Client: How does a nanobody grip a surface where acidic side chains lie among basic ones, so that a charge attracted by one neighbour may be repelled by the next? My target is a flavin reductase like domain-containing protein from Candidatus Woesearchaeota.

The target sequence: MSVVLTCRGNLKVFGVDKEKDLAVVVDFHSFASRNPLQYAVFLKKFSSAVDIIRNSNCFAINFAYIKGLPEEFDEFEKTECEKLDCPRLKGSDSWLECEVKHELDLGDYVLFVGSVLFES

The starting nanobody: EVQLVESGGGLVQAGGSLRLSCVASGIDISKHAMAWYRQPPGNERDWVATIGRRGTKYADSVKGRFTVSRDNAKNTLYLQMNSLEPEDTATYYCWDVKNEIWGQGTLVTVSS

Predicted complex (target, then binder):
């Protein structure tokens, strides 16, 4: 089973905002609270996902039985989250939709803790 | 500074319609997701609808009756509420997901 973060937001490319959908395989993650339900993910600090999430303030966590995924990819079979303006993996059986509540720079990782607004 | 100001609430009979407005300043609402939430008396805030770049999404309880739209020239978000029911009674808030900003809310009361 893979845990894949998906996000959508603007990145500036040569001064022009471009919308980007991005998926990142997450090595370090956990539920952070049961009440209220919160989820923690650690992303490499130079990942474009960090910039995207700072722009959008939201992300989805996909629990998928997909093998051979690259660490980060921008082309994938996708569908829409139920509540958030955010993609999710089309082949995922379960996912969480999160709004960022906390962000902490941890050296080579950035921690995002999200409030779970939707649990499939 | 980002500010959101809701208006258009009031008292309406069941079956009636209202249009709520949310005037934004300090942000460009065309650039990111906006949402409507509502807080029924004595209850927690409930998600109503989200408008983003890929269209709008609605809670099941309002689907087919409520429509979100925006006027980018006026930097204003709208919630058209049709076929109102007493269960729609709540304070309605617009929400800026990126900046985590709520408006002050506008009260909608639906009488039977």
């Amino acid at each position: 089973m893979s845990v894949v973060l998906t996000c959508r937001g603007n990145l500036k490319v040569f001064g022009v905002d471009k919308e980007k959908d991005l998926a990142v395989v997450v090595d370090f993650h956990s539920f952070a609270s049961r009440n209220p339900l919160q989820y923690a993910v650690f992303l490499k600090k130079f990942s474009s996902a960090v910039d995207i999430i700072r722009n959008s303030n939201c992300f989805a966590i996909n629990f998928a039985y997909i093998k051979g995924l690259p660490e980060e990819f921008d082309e994938f079979e996708k569908t829409e989250c139920e509540k958030l303006d955010c993609p999710r993996l089309k082949g995922s059986d379960s996912w969480l939709e999160c709004e960022v509540k906390h962000e902490l720079d941890l050296g080579d990782y950035v921690l995002f803790v999200g409030s779970v607004l939707f649990e499939s | 500074e980002v500010q959101l100001v809701e208006s258009g609430g009031g008292l309406v009979q069941a079956g009636g319609s209202l249009r709520l407005s949310c005037v934004a300043s300090g942000i460009d609402i065309s650039k990111h997701a906006m949402a409507w939430y509502r807080q029924p008396p004595g209850n927690e805030r409930d998600w109503v609808a989200t408008i983003g770049r890929r269209g709008t999404k609605y809670a099941d309880s309002v689907k087919g009756r409520f429509t979100v739209s925006r006027d980018n020239a006026k930097n204003t978000l709208y919630l058209q509420m049709n076929s109102l029911e007493p269960e729609d009674t709540a304070t309605y808030y617009c929400w800026d997901v990126k900046n985590e900003i709520w408006g002050q809310g506008t009260l909608v009361t639906v009488s039977s």

Consultant: The structures, and the effect of every substitution, are inferred from computation rather than measured. Numbering runs sequentially along each chain, with no antibody scheme.

At the start, the binder's CDR2 loop forms salt bridges from Arg53 to target Glu19, Arg54 to target Glu19 and Asp21, and Lys57 to target Glu80. CDR3 meets target Asn55, Asn57 and Glu99. Each candidate is compared with the template, the best design so far.

Client: Is binding enhanced by changing binder glycine 52 to lysine?

Consultant: No, predicted binding is diminished. Gly52, in CDR2, only grazes target Asp85. Lysine might seem a good partner for that acid, but this candidate has no reliable bound arrangement, perhaps for lack of room.

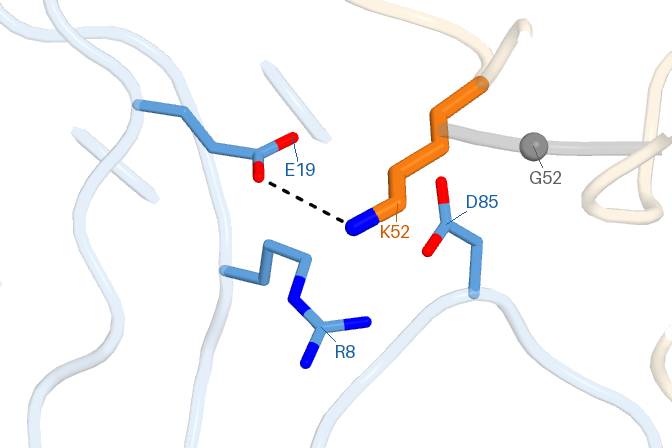
Glycine 52 to lysine near target Arg8, Glu19 and Asp85, with the old residue gray, the new one orange and target residues blue. Throughout, dashed lines are the polar contacts of just the one model drawn; some don't hold up in repeat predictions, and the text doesn't count them.

Client: With glycine 52 to asparagine, does the binder hold on as well as before?

Consultant: No, it is expected to hold on less well. Asparagine is shorter than lysine and uncharged, yet its placement by target Asp85 is also uncertain, suggesting that charge alone is not the trouble.

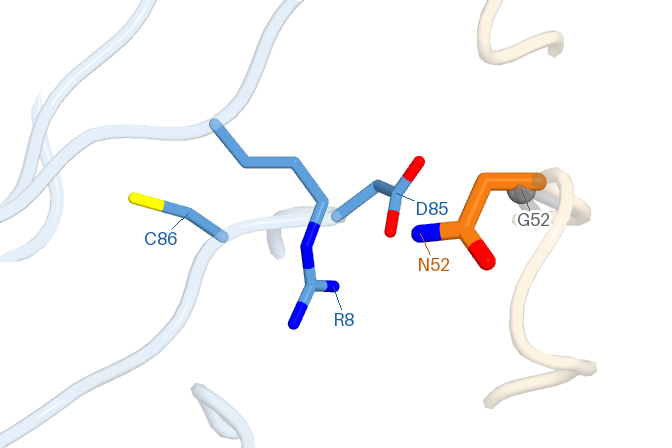
Glycine 52 to asparagine, laid onto the template's pose, with target Arg8, Asp85 and Cys86.

Client: Is lysine 98 to serine an upgrade?

Consultant: No, it's a predicted downgrade. Lys98, in CDR3, rests against target Asn55. Serine may be too short to do so, though the complex is too uncertain to tell.

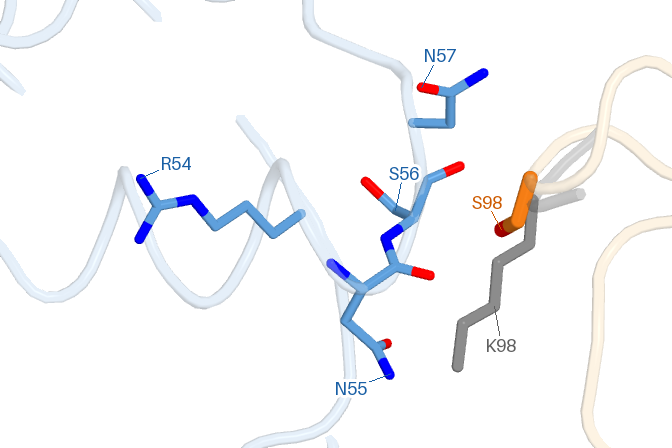
Lysine 98 to serine, overlaid on the template's pose, with target Arg54, Asn55, Ser56 and Asn57.

Client: How would you classify arginine 54 to lysine together with glutamate 100 to arginine: enhancing, neutral or detrimental?

Consultant: Strongly enhancing for predicted affinity, and both enter the template. Binder Arg54 bridges target Glu19 and Asp21, but sits near the target's positive Arg8 and Lys78. Lys54 keeps the Glu19 bridge and lies against target Arg8 and Glu80, without those close like charges in this model.

In CDR3, Glu100 hydrogen-bonds to target Asn57. Arg100 instead bonds to the backbone of target Val100, touching target Lys101 as well as Asn57. Less repulsion and longer reach could both help, but neither substitution can take the credit alone.

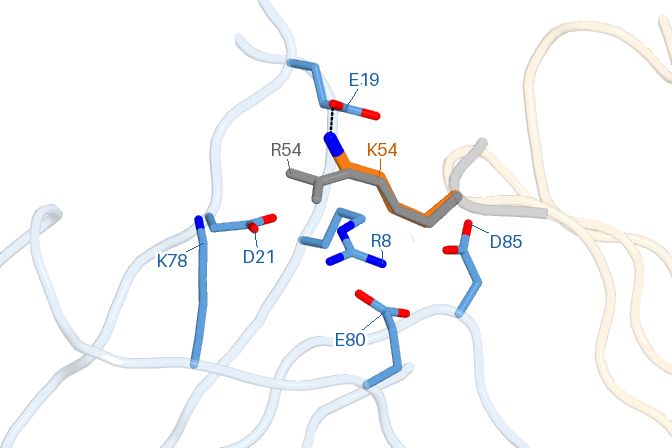
Arginine 54 to lysine among target Arg8, Glu19, Asp21, Lys78, Glu80 and Asp85.

Client: Does valine 97 to serine enhance binding?

Consultant: No, computed binding is diminished. This CDR3 position keeps its backbone hydrogen bond to target Asn57 but stops packing against target Glu99. Valine's branched hydrocarbon probably supplies a fit that a small hydroxyl cannot.

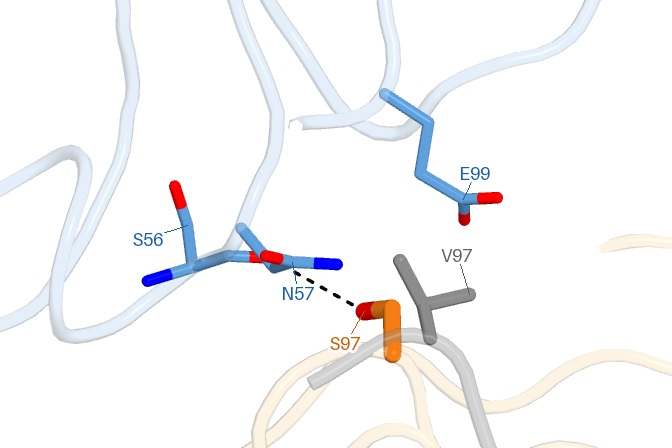
Valine 97 to serine beside target Ser56, Asn57 and Glu99.

Client: Does the grip hold with arginine 53 to lysine plus lysine 54 to arginine?

Consultant: No, the modelled grip is far weaker. In the template, Arg53 hydrogen-bonds to target Asn10 and Asn55 and lies against target Gly9, Glu19 and Asp85. Lys53 merely brushes the surface. Binder Arg54 regains the bridge to target Asp21, but again brings its charge near target Arg8. Net charge is unchanged, so shape and placement seem to matter.

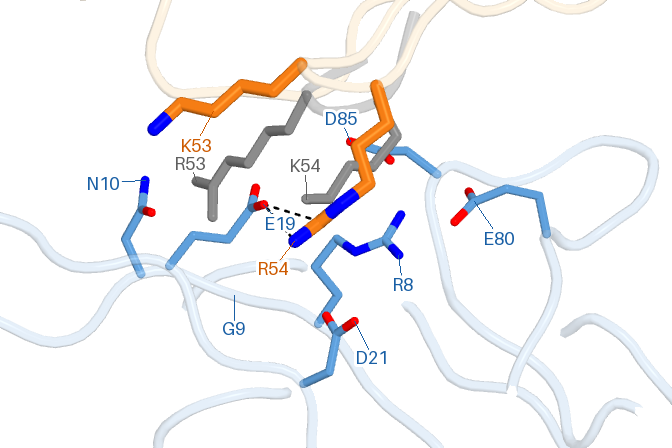
Arginine 53 to lysine and lysine 54 to arginine, with target Arg8, Gly9, Asn10, Glu19, Asp21, Glu80 and Asp85.

Client: Is lysine 98 to histidine with arginine 100 to phenylalanine an upgrade?

Consultant: No, a large predicted downgrade, with no dependable pose. Binder Lys98 now only skims target residues 54 to 57, whereas Arg100 bonds to the target backbone. Phenylalanine's ring cannot donate that hydrogen bond, although the histidine may share the blame.

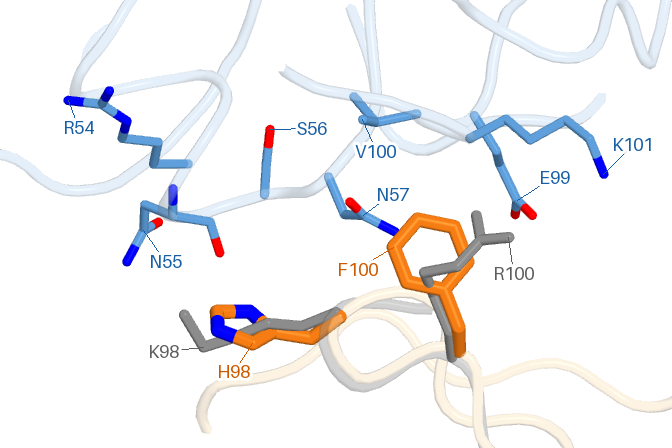
Lysine 98 to histidine and arginine 100 to phenylalanine, laid onto the template's pose, with target Asn55, Asn57, Val100 and Lys101.

Client: How does glycine 52 to leucine classify?

Consultant: Strongly detrimental to predicted affinity. Glycine's light touch on target Asp85 gives way to an unsettled complex. Charged, polar and hydrophobic replacements all lose, which suggests the loop needs glycine's small size or backbone freedom.

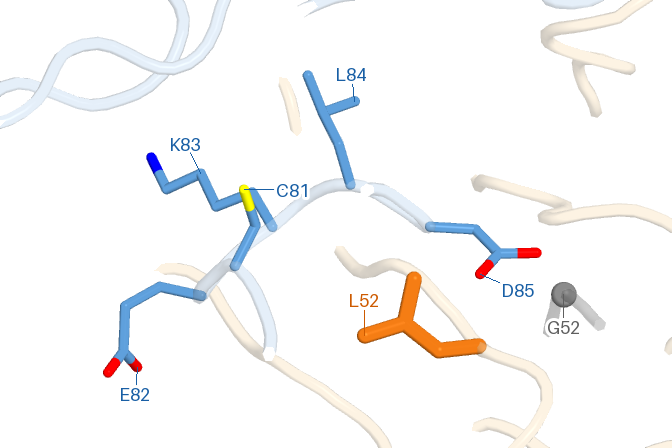
Glycine 52 to leucine beside target Cys81, Glu82, Lys83, Leu84 and Asp85.

Client: Is binding enhanced by arginine 100 to serine?

Consultant: No, it is predicted to fall sharply, and no trustworthy pose emerges. This isolates binder Arg100 as important, plausibly because serine cannot span the distance to target Val100 and Lys101.

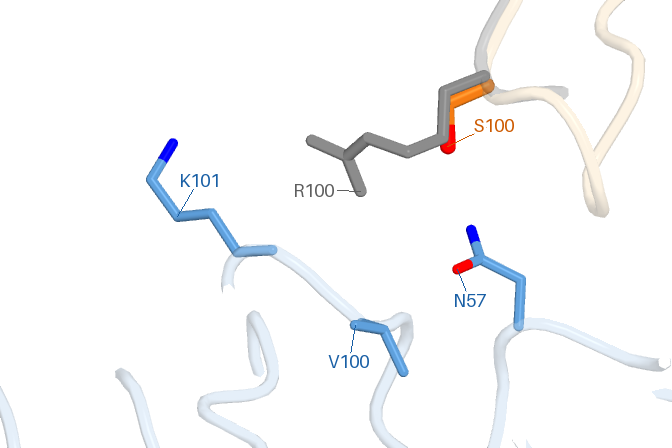
Arginine 100 to serine, overlaid on the template's pose, with target Asn57, Val100 and Lys101.

Client: Does the binder hold on as well with arginine 53 to leucine?

Consultant: Yes, it is predicted to hold even better, and Leu53 joins the template. It gives up the hydrogen bonds to target Asn10 and Asn55, keeps its backbone bond to target Asp85, and nestles against target Arg8, Gly9 and Glu19. Binder Lys54 shifts its packing from target Glu80 to Glu19, while binder Lys57 comes near the like charge of target Arg8. A neutral side chain may suit this positive loop, but the contacts don't clearly explain the gain.

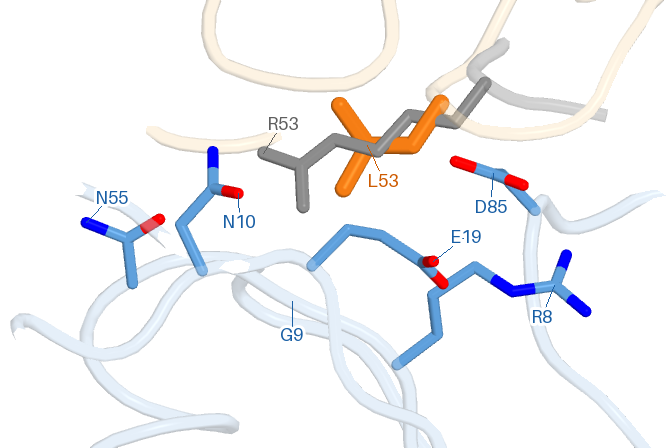
Arginine 53 to leucine among target Arg8, Gly9, Asn10, Glu19, Asn55 and Asp85.

Client: Is histidine 32 to leucine with lysine 54 to tyrosine an upgrade?

Consultant: No, it's a steep computed downgrade, and the binder's placement is uncertain. His32, in CDR1, scarcely reaches target Asn55, while Lys54 in this template forms a salt bridge with target Asp21. Tyrosine cannot supply that charge, a possible cause, though the substitutions are not separated.

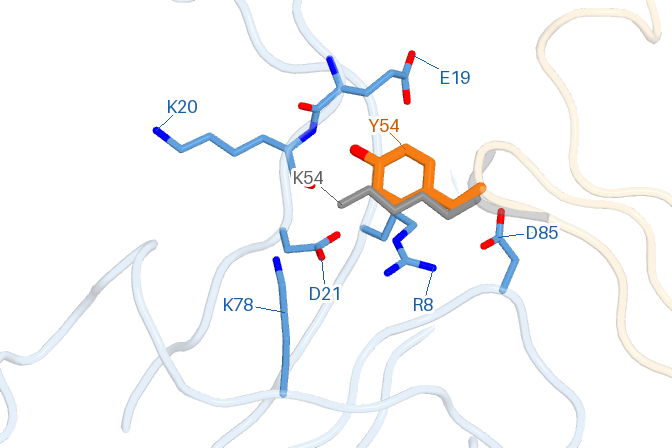
Lysine 54 to tyrosine with target Arg8, Glu19, Lys20, Asp21, Lys78 and Asp85.

Client: How would you classify leucine 53 to histidine with lysine 54 to tyrosine?

Consultant: Highly detrimental to expected affinity, again without a settled pose. Rings replace both the leucine and the lysine lying against target Glu19. Both candidates containing Tyr54 fare badly, which casts suspicion on it without isolating it.

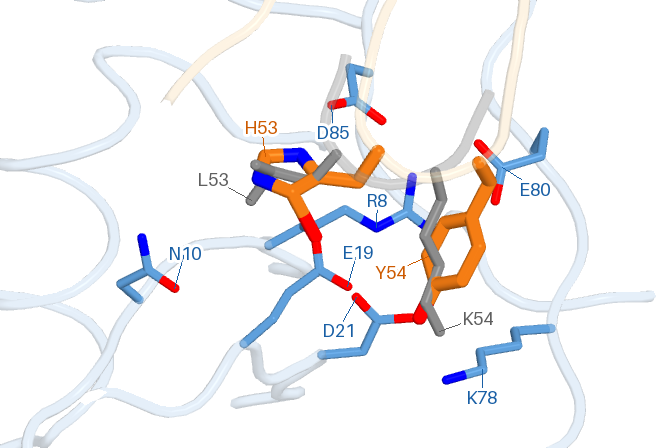
Leucine 53 to histidine and lysine 54 to tyrosine, with target Arg8, Asn10, Glu19, Asp21, Lys78, Glu80 and Asp85.

Client: On the current template, does valine 97 to serine enhance binding?

Consultant: No, predicted binding is greatly diminished. Again the backbone bond to target Asn57 survives while the contact with target Glu99 disappears. Seeing this on two templates strengthens the case for valine's packing.

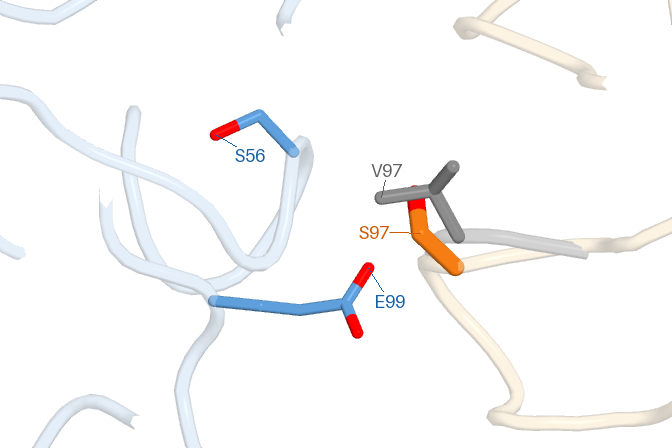
Valine 97 to serine beside target Ser56 and Glu99.

Client: Does the binder keep its hold with tryptophan 95 to leucine?

Consultant: No, it is expected to hold on far less well. Trp95, in CDR3, donates a hydrogen bond to target Glu99. Leucine lacks both the donor and the broad ring, and without a reliable pose either loss could be responsible.

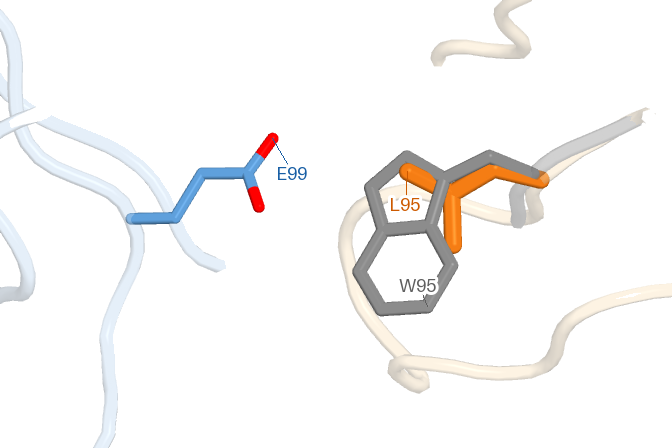
Tryptophan 95 to leucine, laid onto the template's pose, with target Glu99.

Client: Is alanine 33 to lysine with leucine 53 to isoleucine an upgrade?

Consultant: No, a major predicted downgrade, leaving the complex poorly defined. Ala33, in CDR1, lies just within reach of target Asp85. Lysine may crowd that spot, or isoleucine's branching near the backbone may disturb the bond from binder position 53 to the same aspartate.

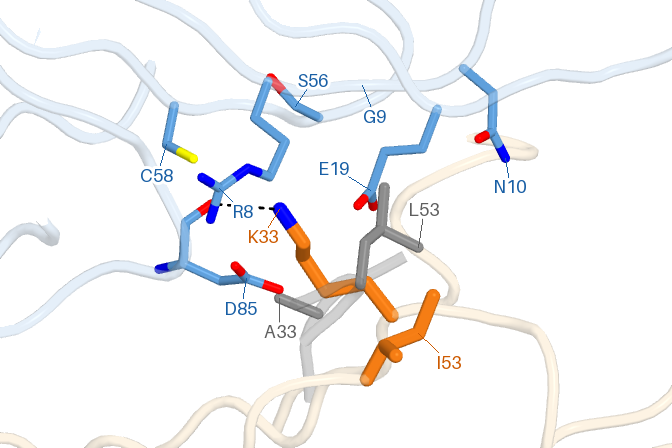
Alanine 33 to lysine and leucine 53 to isoleucine, with target Arg8, Gly9, Asn10, Glu19, Ser56, Cys58 and Asp85.

Client: Is glycine 55 to arginine enhancing, neutral or detrimental?

Consultant: Enhancing for predicted affinity, so it enters the template. Gly55, in CDR2, has no consistent target contact. Arg55 forms salt bridges with target Glu19 and Asp85 and lies against target Arg8. Those bridges apparently outweigh both the nearby like charge and the loss of binder Leu53's packing against target Arg8, Gly9 and Glu19.

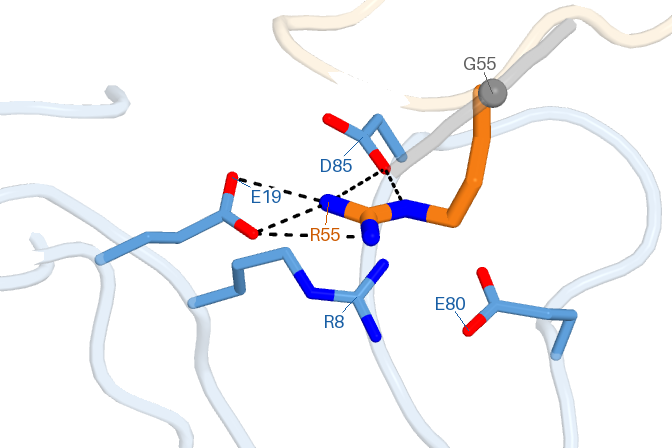
Glycine 55 to arginine among target Arg8, Glu19, Glu80 and Asp85.

Client: Which design comes out best overall?

Consultant: The one combining arginine 53 to leucine, arginine 54 to lysine, glycine 55 to arginine and glutamate 100 to arginine. Its predicted binding is far better than the starting design's, and its interface is modelled with confidence.

Its sequence: EVQLVESGGGLVQAGGSLRLSCVASGIDISKHAMAWYRQPPGNERDWVATIGLKRTKYADSVKGRFTVSRDNAKNTLYLQMNSLEPEDTATYYCWDVKNRIWGQGTLVTVSS

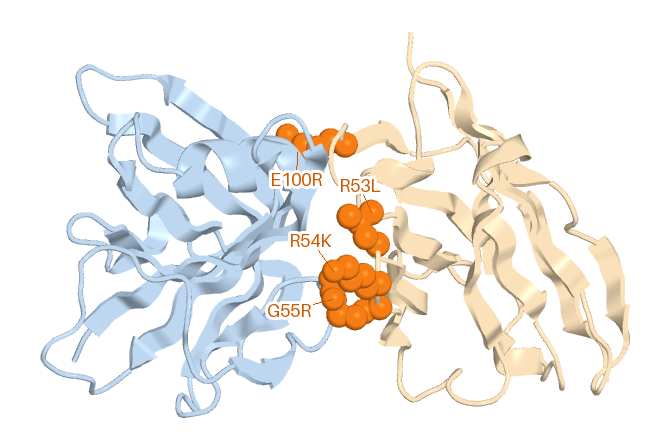
The whole final complex, with the target pale blue, the binder pale orange and side chains that differ from the start as orange spheres.

Client: So what does this target want from a binder?

Consultant: The predictions favor precisely placed positive charges in CDR2: Lys54 facing target Glu19, Arg55 bridging target Glu19 and Asp85, and Lys57 pairing with target Glu80. At binder position 53 they prefer leucine to arginine, at least before Arg55 arrives. In CDR3 they favor Trp95's donor ring and Val97's compact hydrocarbon against target Glu99, Lys98's long chain by target Asn55, and Arg100 reaching the backbone of target Val100 and Lys101. Binder Trp47 and Thr50 contact target Lys83, though they, like Lys57, are never varied.

The predictions argue against replacing binder Gly52 or shrinking the side chains at 95, 97, 98 and 100. More tentatively, since the evidence comes from paired substitutions, they also disfavor aromatic rings in place of the charges at 54 and 100.